# Tuning a nanobody against a Campylobacter toxin

The target is a PemK/MazF family toxin from a type II toxin-antitoxin system of Campylobacter helveticus. The site takes in a helix, a short strand and the loops and helical turn nearby.

Target sequence: MMVLSNEICKGDIYLIQFDPTIGDEIAKTRPAVILDNNYSNLELRIVVPITSWQDKFETWDWMLKLNANTLNGLAKDSAINCYQIKSISLERFVKKIGVVNPHTLKMINLIITSILLILFRS

Starting nanobody: QVQLQESGGGLVQPGGSLRLSCAASGSTSKLHFMGWYRQVPGKERELVATIILSFLTFFADSARGRFTISRGNAKNTVYLQMNNLKPEDTAVYYCWSQSKNADVPGTWGQGTQVTVSS

Folding the sequences together gives this model.
Amino acid sequence: MMVLSNEICKGDIYLIQFDPTIGDEIAKTRPAVILDNNYSNLELRIVVPITSWQDKFETWDWMLKLNANTLNGLAKDSAINCYQIKSISLERFVKKIGVVNPHTLKMINLIITSILLILFRS
Amino acid sequence: QVQLQESGGGLVQPGGSLRLSCAASGSTSKLHFMGWYRQVPGKERELVATIILSFLTFFADSARGRFTISRGNAKNTVYLQMNNLKPEDTAVYYCWSQSKNADVPGTWGQGTQVTVSS
């Protein structure tokens, strides 16, 4: 059964198949946070992937920690990797597992806009 | 728990400068975001500037080019250098901090008044 784009909401967490990938691109089937409001006519959504938490991420500016709970559907302490933001096909979507709270979305957006604004300096 | 204490507010003439300081105490290890919001009575708090760890910064359009943000040597203190101040910068300035854990709400200071008036 194909997941329809209008069923996918900003702040949802979906399991997403990221393979095939190249180089340092995030791989495997992983949770990801949906960032966009289904703005385009394309069958694409903008996401940031989630991986297992590692202590080294404490010093990585773009990594946010997310503890597992019943709302987000995560199995263990995890990291939102804001640097691996990507636009992906609906064909990669497996299933919804939960949601993040609005505060988490604000933090993700703040990191992403901070990274992007550095790139736009004149 | 983290407690935030602002200082450095006051009355200044248009075109003048102020440096706000915010000291964090309590469970301050691993504060990820620190920054400043401001509030005019009757309006919501608005973001002015943030710094992530010691390096990645963000500024609201109204602040860009006039304000700078930095963290102190121990990283438990954040500074907002405000230059070329304008009357529309008059507000209560709140220090804000957020841990790495995105599920936990951030912490607010009690605020410091900045008044820009001739």

Every structure and binding effect here is a prediction from computation, and none has been measured. Residues are numbered sequentially along each chain, without an antibody numbering scheme. Mutations are always in the binder, and each variant is built on and compared with the best design so far, initially the starting nanobody.

1. What does arginine do in place of Lys100? This CDR3 lysine lies against the target's Trp53 and Glu58 and hydrogen-bonds to the backbone of Phe57, Trp60 and Met63. Predicted binding is about the same, and the mutation is not kept. Arginine adds a salt bridge to the target's Glu58, but contacts lost in CDR1 may offset it.

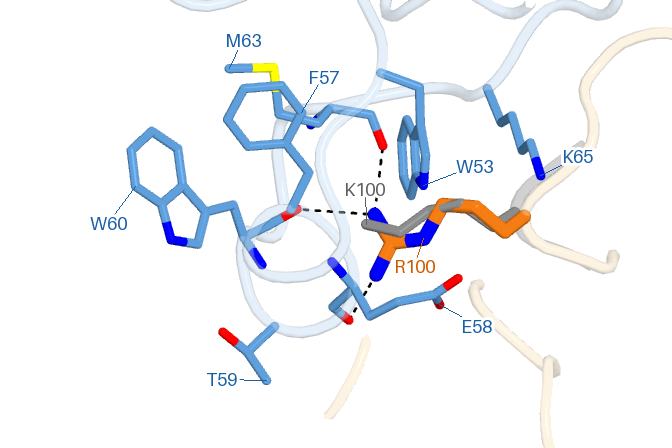
Arginine replacing Lys100 near the target's Trp53, Glu58 and Trp60, with the old side chain gray, the new one orange and target residues blue. Throughout, dashed lines are the polar contacts of just the one model drawn; the text goes by what most predictions agree on, which may be fewer bonds.

2. How about leucine in place of His32, glutamine in place of Thr50 and tryptophan in place of Lys100? His32 in CDR1 hydrogen-bonds to the target's Asp61 backbone, Thr50 in CDR2 touches its Leu110, and Lys100 holds its backbone. The variant is far inferior by the score. It has no reliable modelled placement, so any cause is a guess, though tryptophan could hardly copy lysine's bonds.

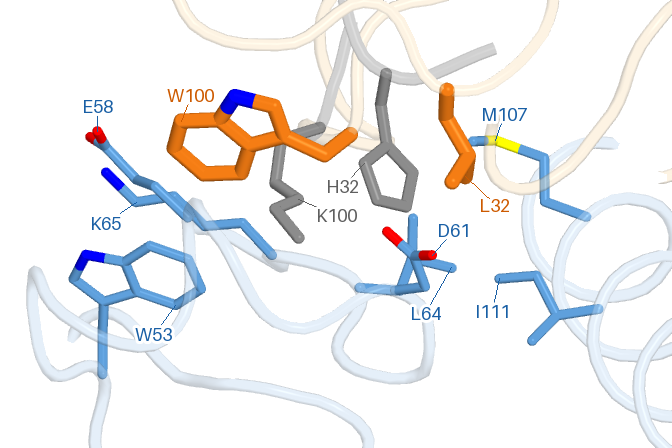
Tryptophan at 100 and leucine at 32, with the target's Trp53, Glu58 and Asp61.

3. What comes of tryptophan in place of Thr50, isoleucine in place of Phe55 and threonine in place of Asn101? Thr50 meets the target's Leu110, while the other two only graze the target. The modelled interaction gets weaker. Trp50 gains a hydrogen bond to the target's Ser114, but the binder's Leu53, Leu56 and Phe58 each lose a contact, perhaps displaced by the bulky ring.

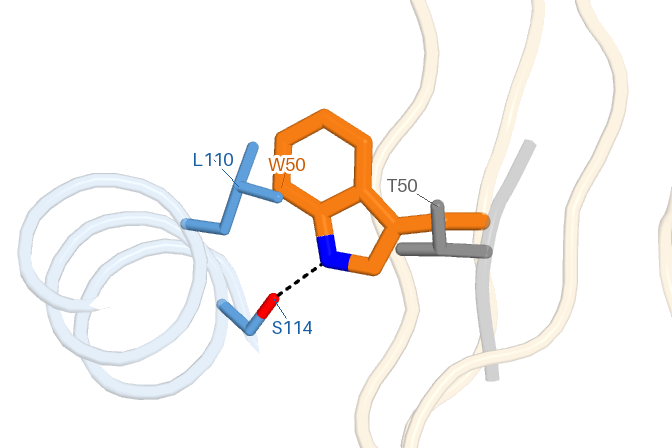
Tryptophan replacing Thr50 beside the target's Leu110 and Ser114.

4. Does asparagine in place of Asp103 matter? The aspartate rests against the target's Leu66. Predicted binding hardly moves, and the mutation is set aside. The binder's Asn103 and Asn101 both hydrogen-bond to the target's Asn67, while some packing elsewhere slips, possibly cancelling the gain.

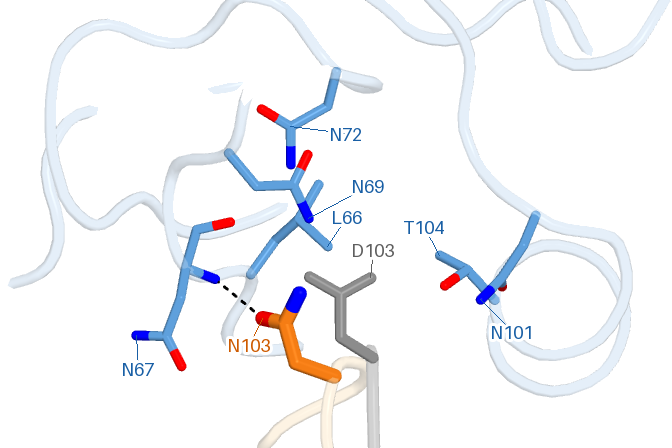
Asparagine replacing Asp103 near the target's Leu66 and Asn67.

5. What if arginine in place of Lys100 and asparagine in place of Asp103 come with valine in place of Ala102? The alanine, between the other two in CDR3, touches the target's Leu64 and Thr104 and pairs backbones with Lys65. The modelled interaction gets stronger, and all three mutations enter the best design so far. Val102 also reaches the target's Leu66 and Met107. Its fuller hydrophobic fit is the likeliest reason, since the other mutations do little singly, though they may work together.

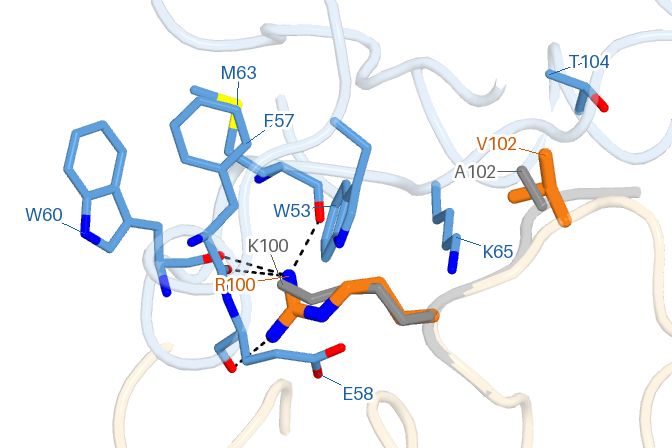
Arginine at 100 and valine at 102, with the target's Glu58, Lys65 and Thr104.

6. How does the design respond to threonine in place of His32, leucine in place of Arg100 and aspartate in place of Asn103? The old residues bond to the target at Asp61, around Glu58 and at Asn67, respectively. Predicted binding is much weaker. Thr32 makes no lasting contact, and Leu100 loses the salt bridge and all of arginine's side-chain hydrogen bonds. Either loss could be responsible.

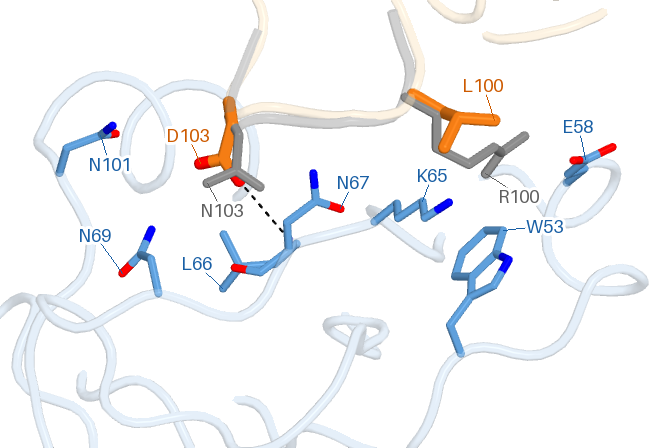
Leucine at 100 and aspartate at 103, with the target's Trp53, Glu58 and Asn67.

7. And aspartate in place of Asn103 alone? The asparagine lies against the target's Asn67 and hydrogen-bonds to its backbone. The two designs are about level by the score, so asparagine stays. Aspartate keeps that bond, suggesting that charge matters little here and that the previous variant's drop comes from its other mutations.

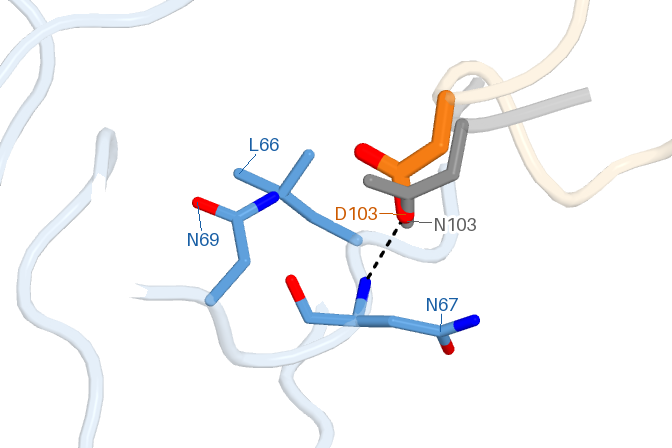
Aspartate replacing Asn103 near the target's Leu66, Asn67 and Asn69.

8. What happens with aspartate in place of Leu56, leucine in place of Thr57 and aspartate in place of Asn103? Leu56 contacts the target's Asp61, Ser114 and Ile115, Thr57 brushes Ser114, and Asn103 bonds to Asn67. The modelled interaction gets weaker. Asp56 merely skims the target's Arg121, while Leu57 picks up Ile118 and other CDR2 contacts rearrange. A charge probably suits this oily stretch of helix poorly.

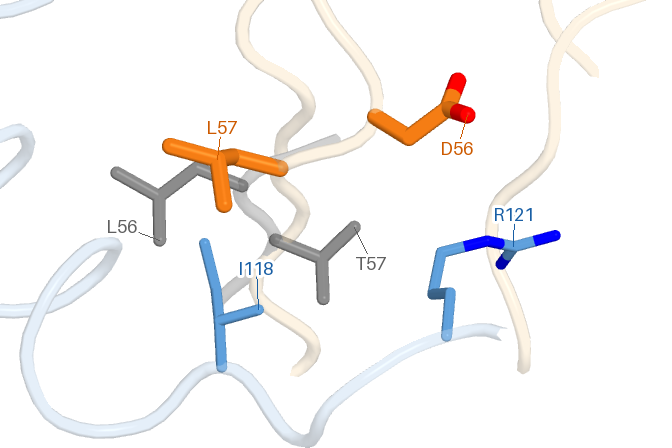
Aspartate at 56 and leucine at 57 near the target's Ile118 and Arg121, with the old binder laid onto the new pose.

9. What is the effect of leucine in place of Phe58? The ring sits against the target's Leu110 and Leu117. Predicted binding is essentially unchanged, and phenylalanine remains. Leucine contacts the target's Thr113 and Ser114 instead, so a smaller hydrophobic side chain seems able to cover this helix too.

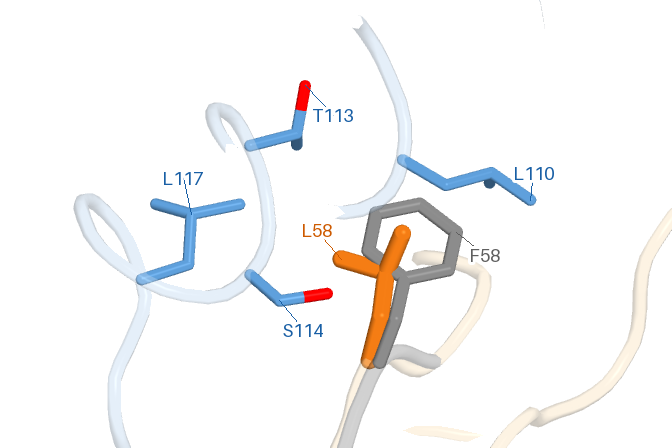
Leucine replacing Phe58 beside the target's Leu110, Thr113, Ser114 and Leu117.

10. Where do proline in place of Phe33 and histidine in place of Arg100 lead? Phe33 nestles among the target's Leu64, Met107, Leu110 and Ile111, and Arg100 bonds to its Glu58 and nearby backbone. The result is far inferior by the score. No trustworthy bound arrangement emerges, plausibly because two well-connected side chains shrink at once.

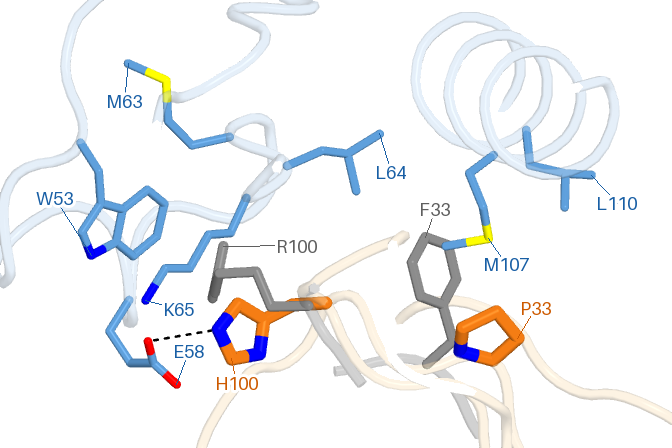
Histidine at 100 and proline at 33, with the target's Glu58, Leu64, Met107 and Leu110.

11. What about phenylalanine in place of His32 and glycine in place of Ser54? His32 touches the target's Asp61 and bonds to its backbone, while Ser54 has no regular partner. Predicted binding is stronger, and both mutations are carried forward. Phe32 gives up the hydrogen bond but reaches the target's Leu64 and Ile111. That hydrophobic contact probably helps, although Gly54, still out of touch with the target, could alter the loop's shape.

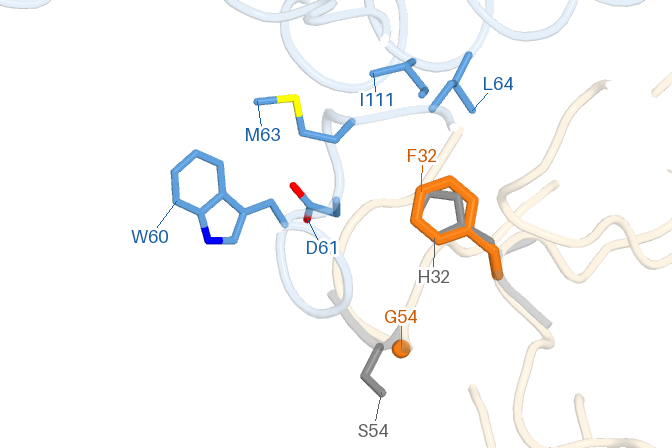
Phenylalanine at 32 and glycine at 54, with the target's Asp61, Leu64 and Ile111.

12. How do isoleucine in place of Phe33 and threonine in place of Phe58 fare? Between them, the rings cover the target's Leu64 and its helix from Met107 to Leu117. The modelled interaction gets weaker. Both replacements make only glancing contact, so they are probably too short to fill the space.

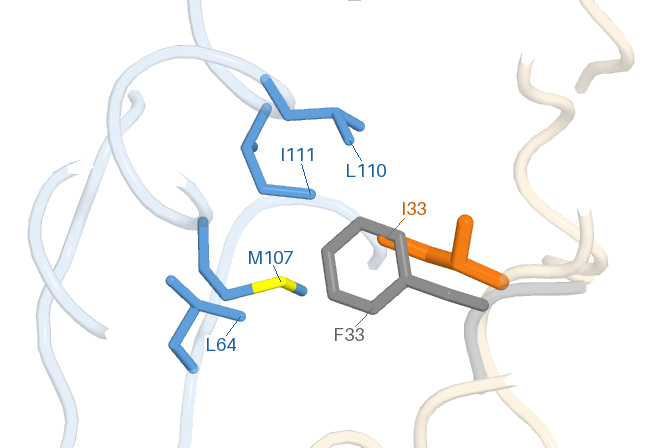
Isoleucine replacing Phe33, with the target's Leu64, Met107, Leu110 and Ile111.

13. What follows from tyrosine in place of Phe32, lysine in place of Arg100 and aspartate in place of Asn103? Phe32 contacts the target's Asp61, Leu64 and Ile111, Arg100 pairs with its Glu58, and Asn103 bonds to its Asn67. This variant is inferior by the score. Tyr32 keeps the ring's contacts and adds a hydrogen bond to the target's Asp61 backbone, while Lys100 loses the salt bridge. Since the swaps at 100 and 103 matter little singly in earlier variants, the contacts offer no clear explanation.

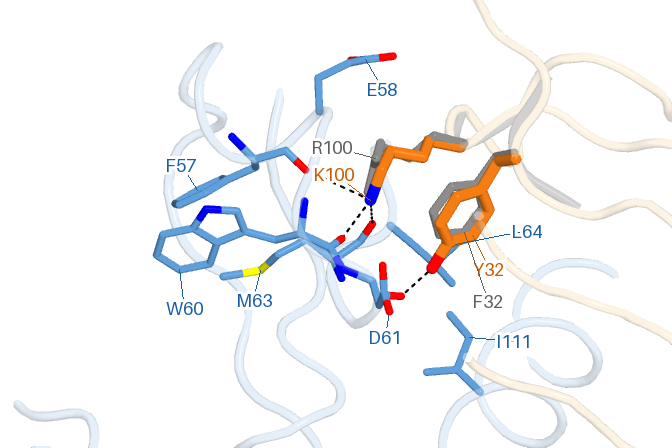
Lysine at 100 and tyrosine at 32, with the target's Glu58, Asp61, Leu64 and Ile111.

14. What do methionine in place of Phe32, leucine in place of Phe55 and alanine in place of Val102 bring? Phe32 and Val102 both meet the target's Leu64 and neighbouring hydrophobic residues, while Phe55 brushes its Asp61. Predicted binding is weaker. Met32 lets go of the target's Leu64, Ala102 loses Leu66 and Met107, and Leu55 stays peripheral. Thinner hydrophobic packing is the likely cost.

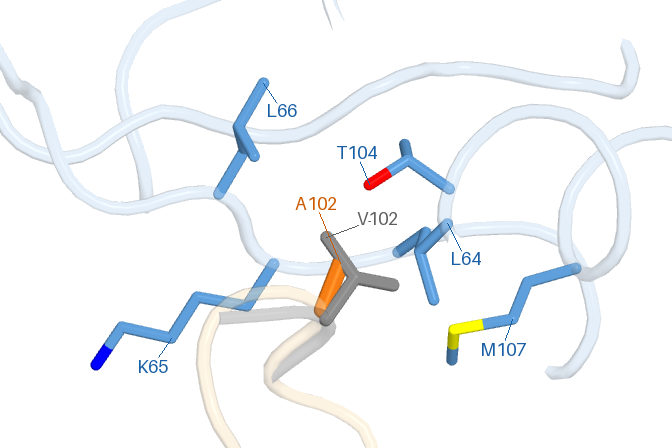
Alanine replacing Val102, with the target's Leu64, Leu66, Thr104 and Met107.

15. Does threonine in place of Ile52 change anything? The isoleucine leans against the target's Asp61. The variant is superior by the score and becomes the best design so far. Thr52 hydrogen-bonds to that aspartate, and so does the backbone of the binder's Gly54. Giving an acidic residue polar partners appears to outweigh some lost packing nearby.

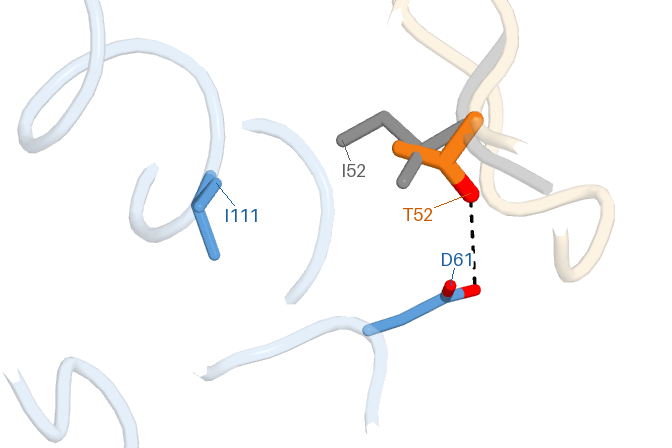
Threonine replacing Ile52, with the target's Asp61 and Ile111.

16. What results from leucine in place of Arg100 and aspartate in place of Asn101? Arg100 bonds to the target's Glu58, Trp60 and Met63, and Asn101 to its Asn67. The modelled interaction gets much weaker. Those bonds disappear as Leu100 moves against the target's Asp61 and Asp101 against its Lys65. The binder's Lys30 picks up a salt bridge to Glu58, which seems a poor substitute for arginine's network.

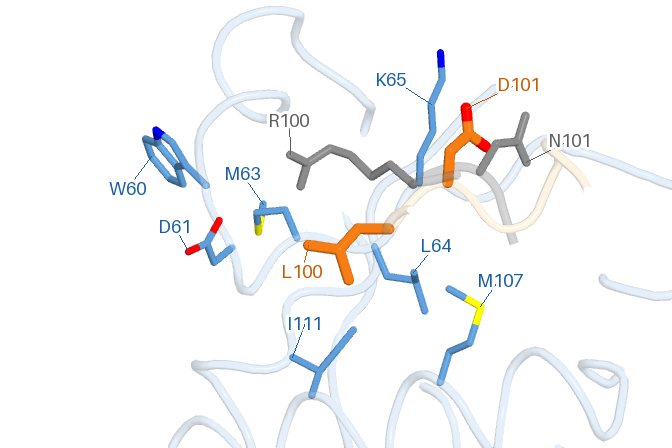
Leucine at 100 and aspartate at 101, with the target's Asp61, Leu64 and Lys65.

17. How about glutamine in place of Leu56, leucine in place of Trp96 and tryptophan in place of Arg100? Leu56 covers the target's Ser114, Ile115 and Ile118, Trp96 its Met107 and Leu110, and Arg100 the region around Glu58. Predicted binding is far weaker. The complex cannot be modelled with confidence, and with hydrophobic and polar contacts at stake together, no single mutation can be blamed.

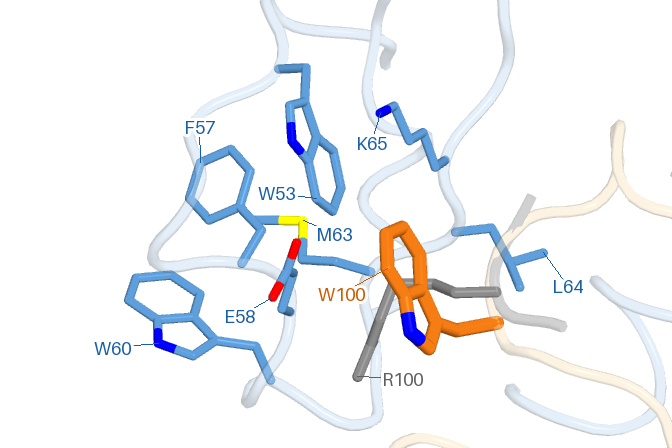
Tryptophan replacing Arg100, with the target's Trp53, Glu58 and Trp60.

18. What happens with isoleucine in place of Phe58, proline in place of Arg100 and arginine in place of Asn101? Phe58 lies along the target's helix, Arg100 pairs backbones with its Lys65 besides bonding to Glu58, and Asn101 holds its Asn67. By the score, the variant is greatly inferior. Its position on the target is uncertain. Proline is a plausible culprit, having neither a backbone NH nor a long charged side chain.

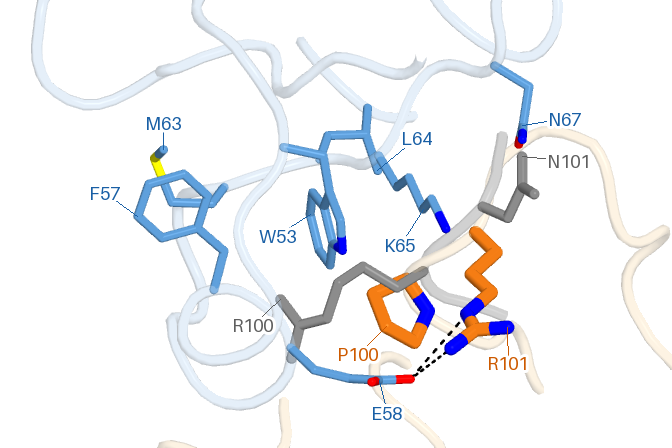
Proline at 100 and arginine at 101, with the target's Glu58, Lys65 and Asn67.

19. What do serine in place of Gly54 and tyrosine in place of Phe55 do? The glycine backbone hydrogen-bonds to the target's Asp61, which Phe55 only skims. The modelled interaction holds about steady, and neither mutation is kept. Ser54 also bonds to that aspartate and Tyr55 stays at the edge, suggesting some freedom at both positions.

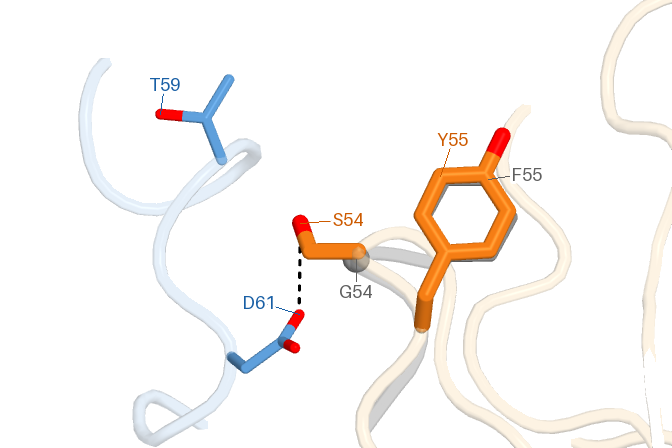
Serine at 54 and tyrosine at 55 near the target's Thr59 and Asp61.

The overall best is variant 15, carrying Phe32, Thr52, Gly54, Arg100, Val102 and Asn103. Its interface is confidently modelled, and its predicted binding is far stronger than the starting nanobody's.

Final sequence: QVQLQESGGGLVQPGGSLRLSCAASGSTSKLFFMGWYRQVPGKERELVATITLGFLTFFADSARGRFTISRGNAKNTVYLQMNNLKPEDTAVYYCWSQSRNVNVPGTWGQGTQVTVSS

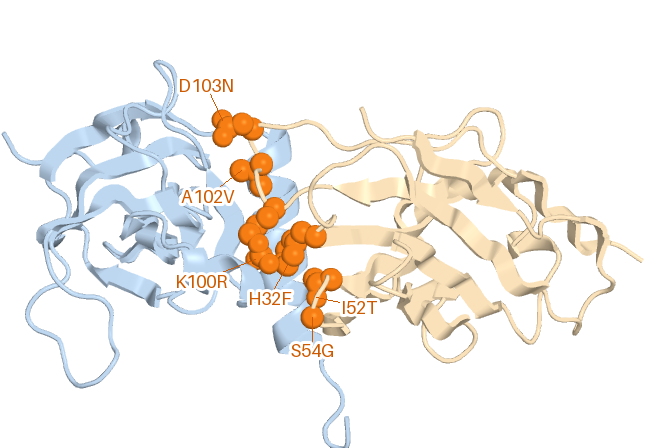
The final complex, with the target pale blue, the binder pale orange and side chains that differ from the start as orange spheres.

The predictions favor broad hydrophobic cover over the target's Leu64, Leu66 and the helix from Met107 to Ile118. The binder supplies it with phenylalanines at 32 and 33, valine at 102, Trp96, Leu56 and phenylalanine or leucine at 58. Variants with short side chains at 33 and 58, a charge at 56 or tryptophan at 50 fare worse, though each has other mutations too.

Beside that patch, the predictions favor polar partners: threonine at binder position 52 for the target's Asp61, and asparagine or aspartate at 103 for its Asn67. Position 100 appears to need a long, positive side chain, arginine or perhaps lysine, to reach the target's backbone around Glu58 and Trp60 while CDR3 pairs backbones with Lys65. Leucine, tryptophan, histidine and proline at 100 occur only in variants with much weaker predicted binding, always alongside other mutations, and look best avoided.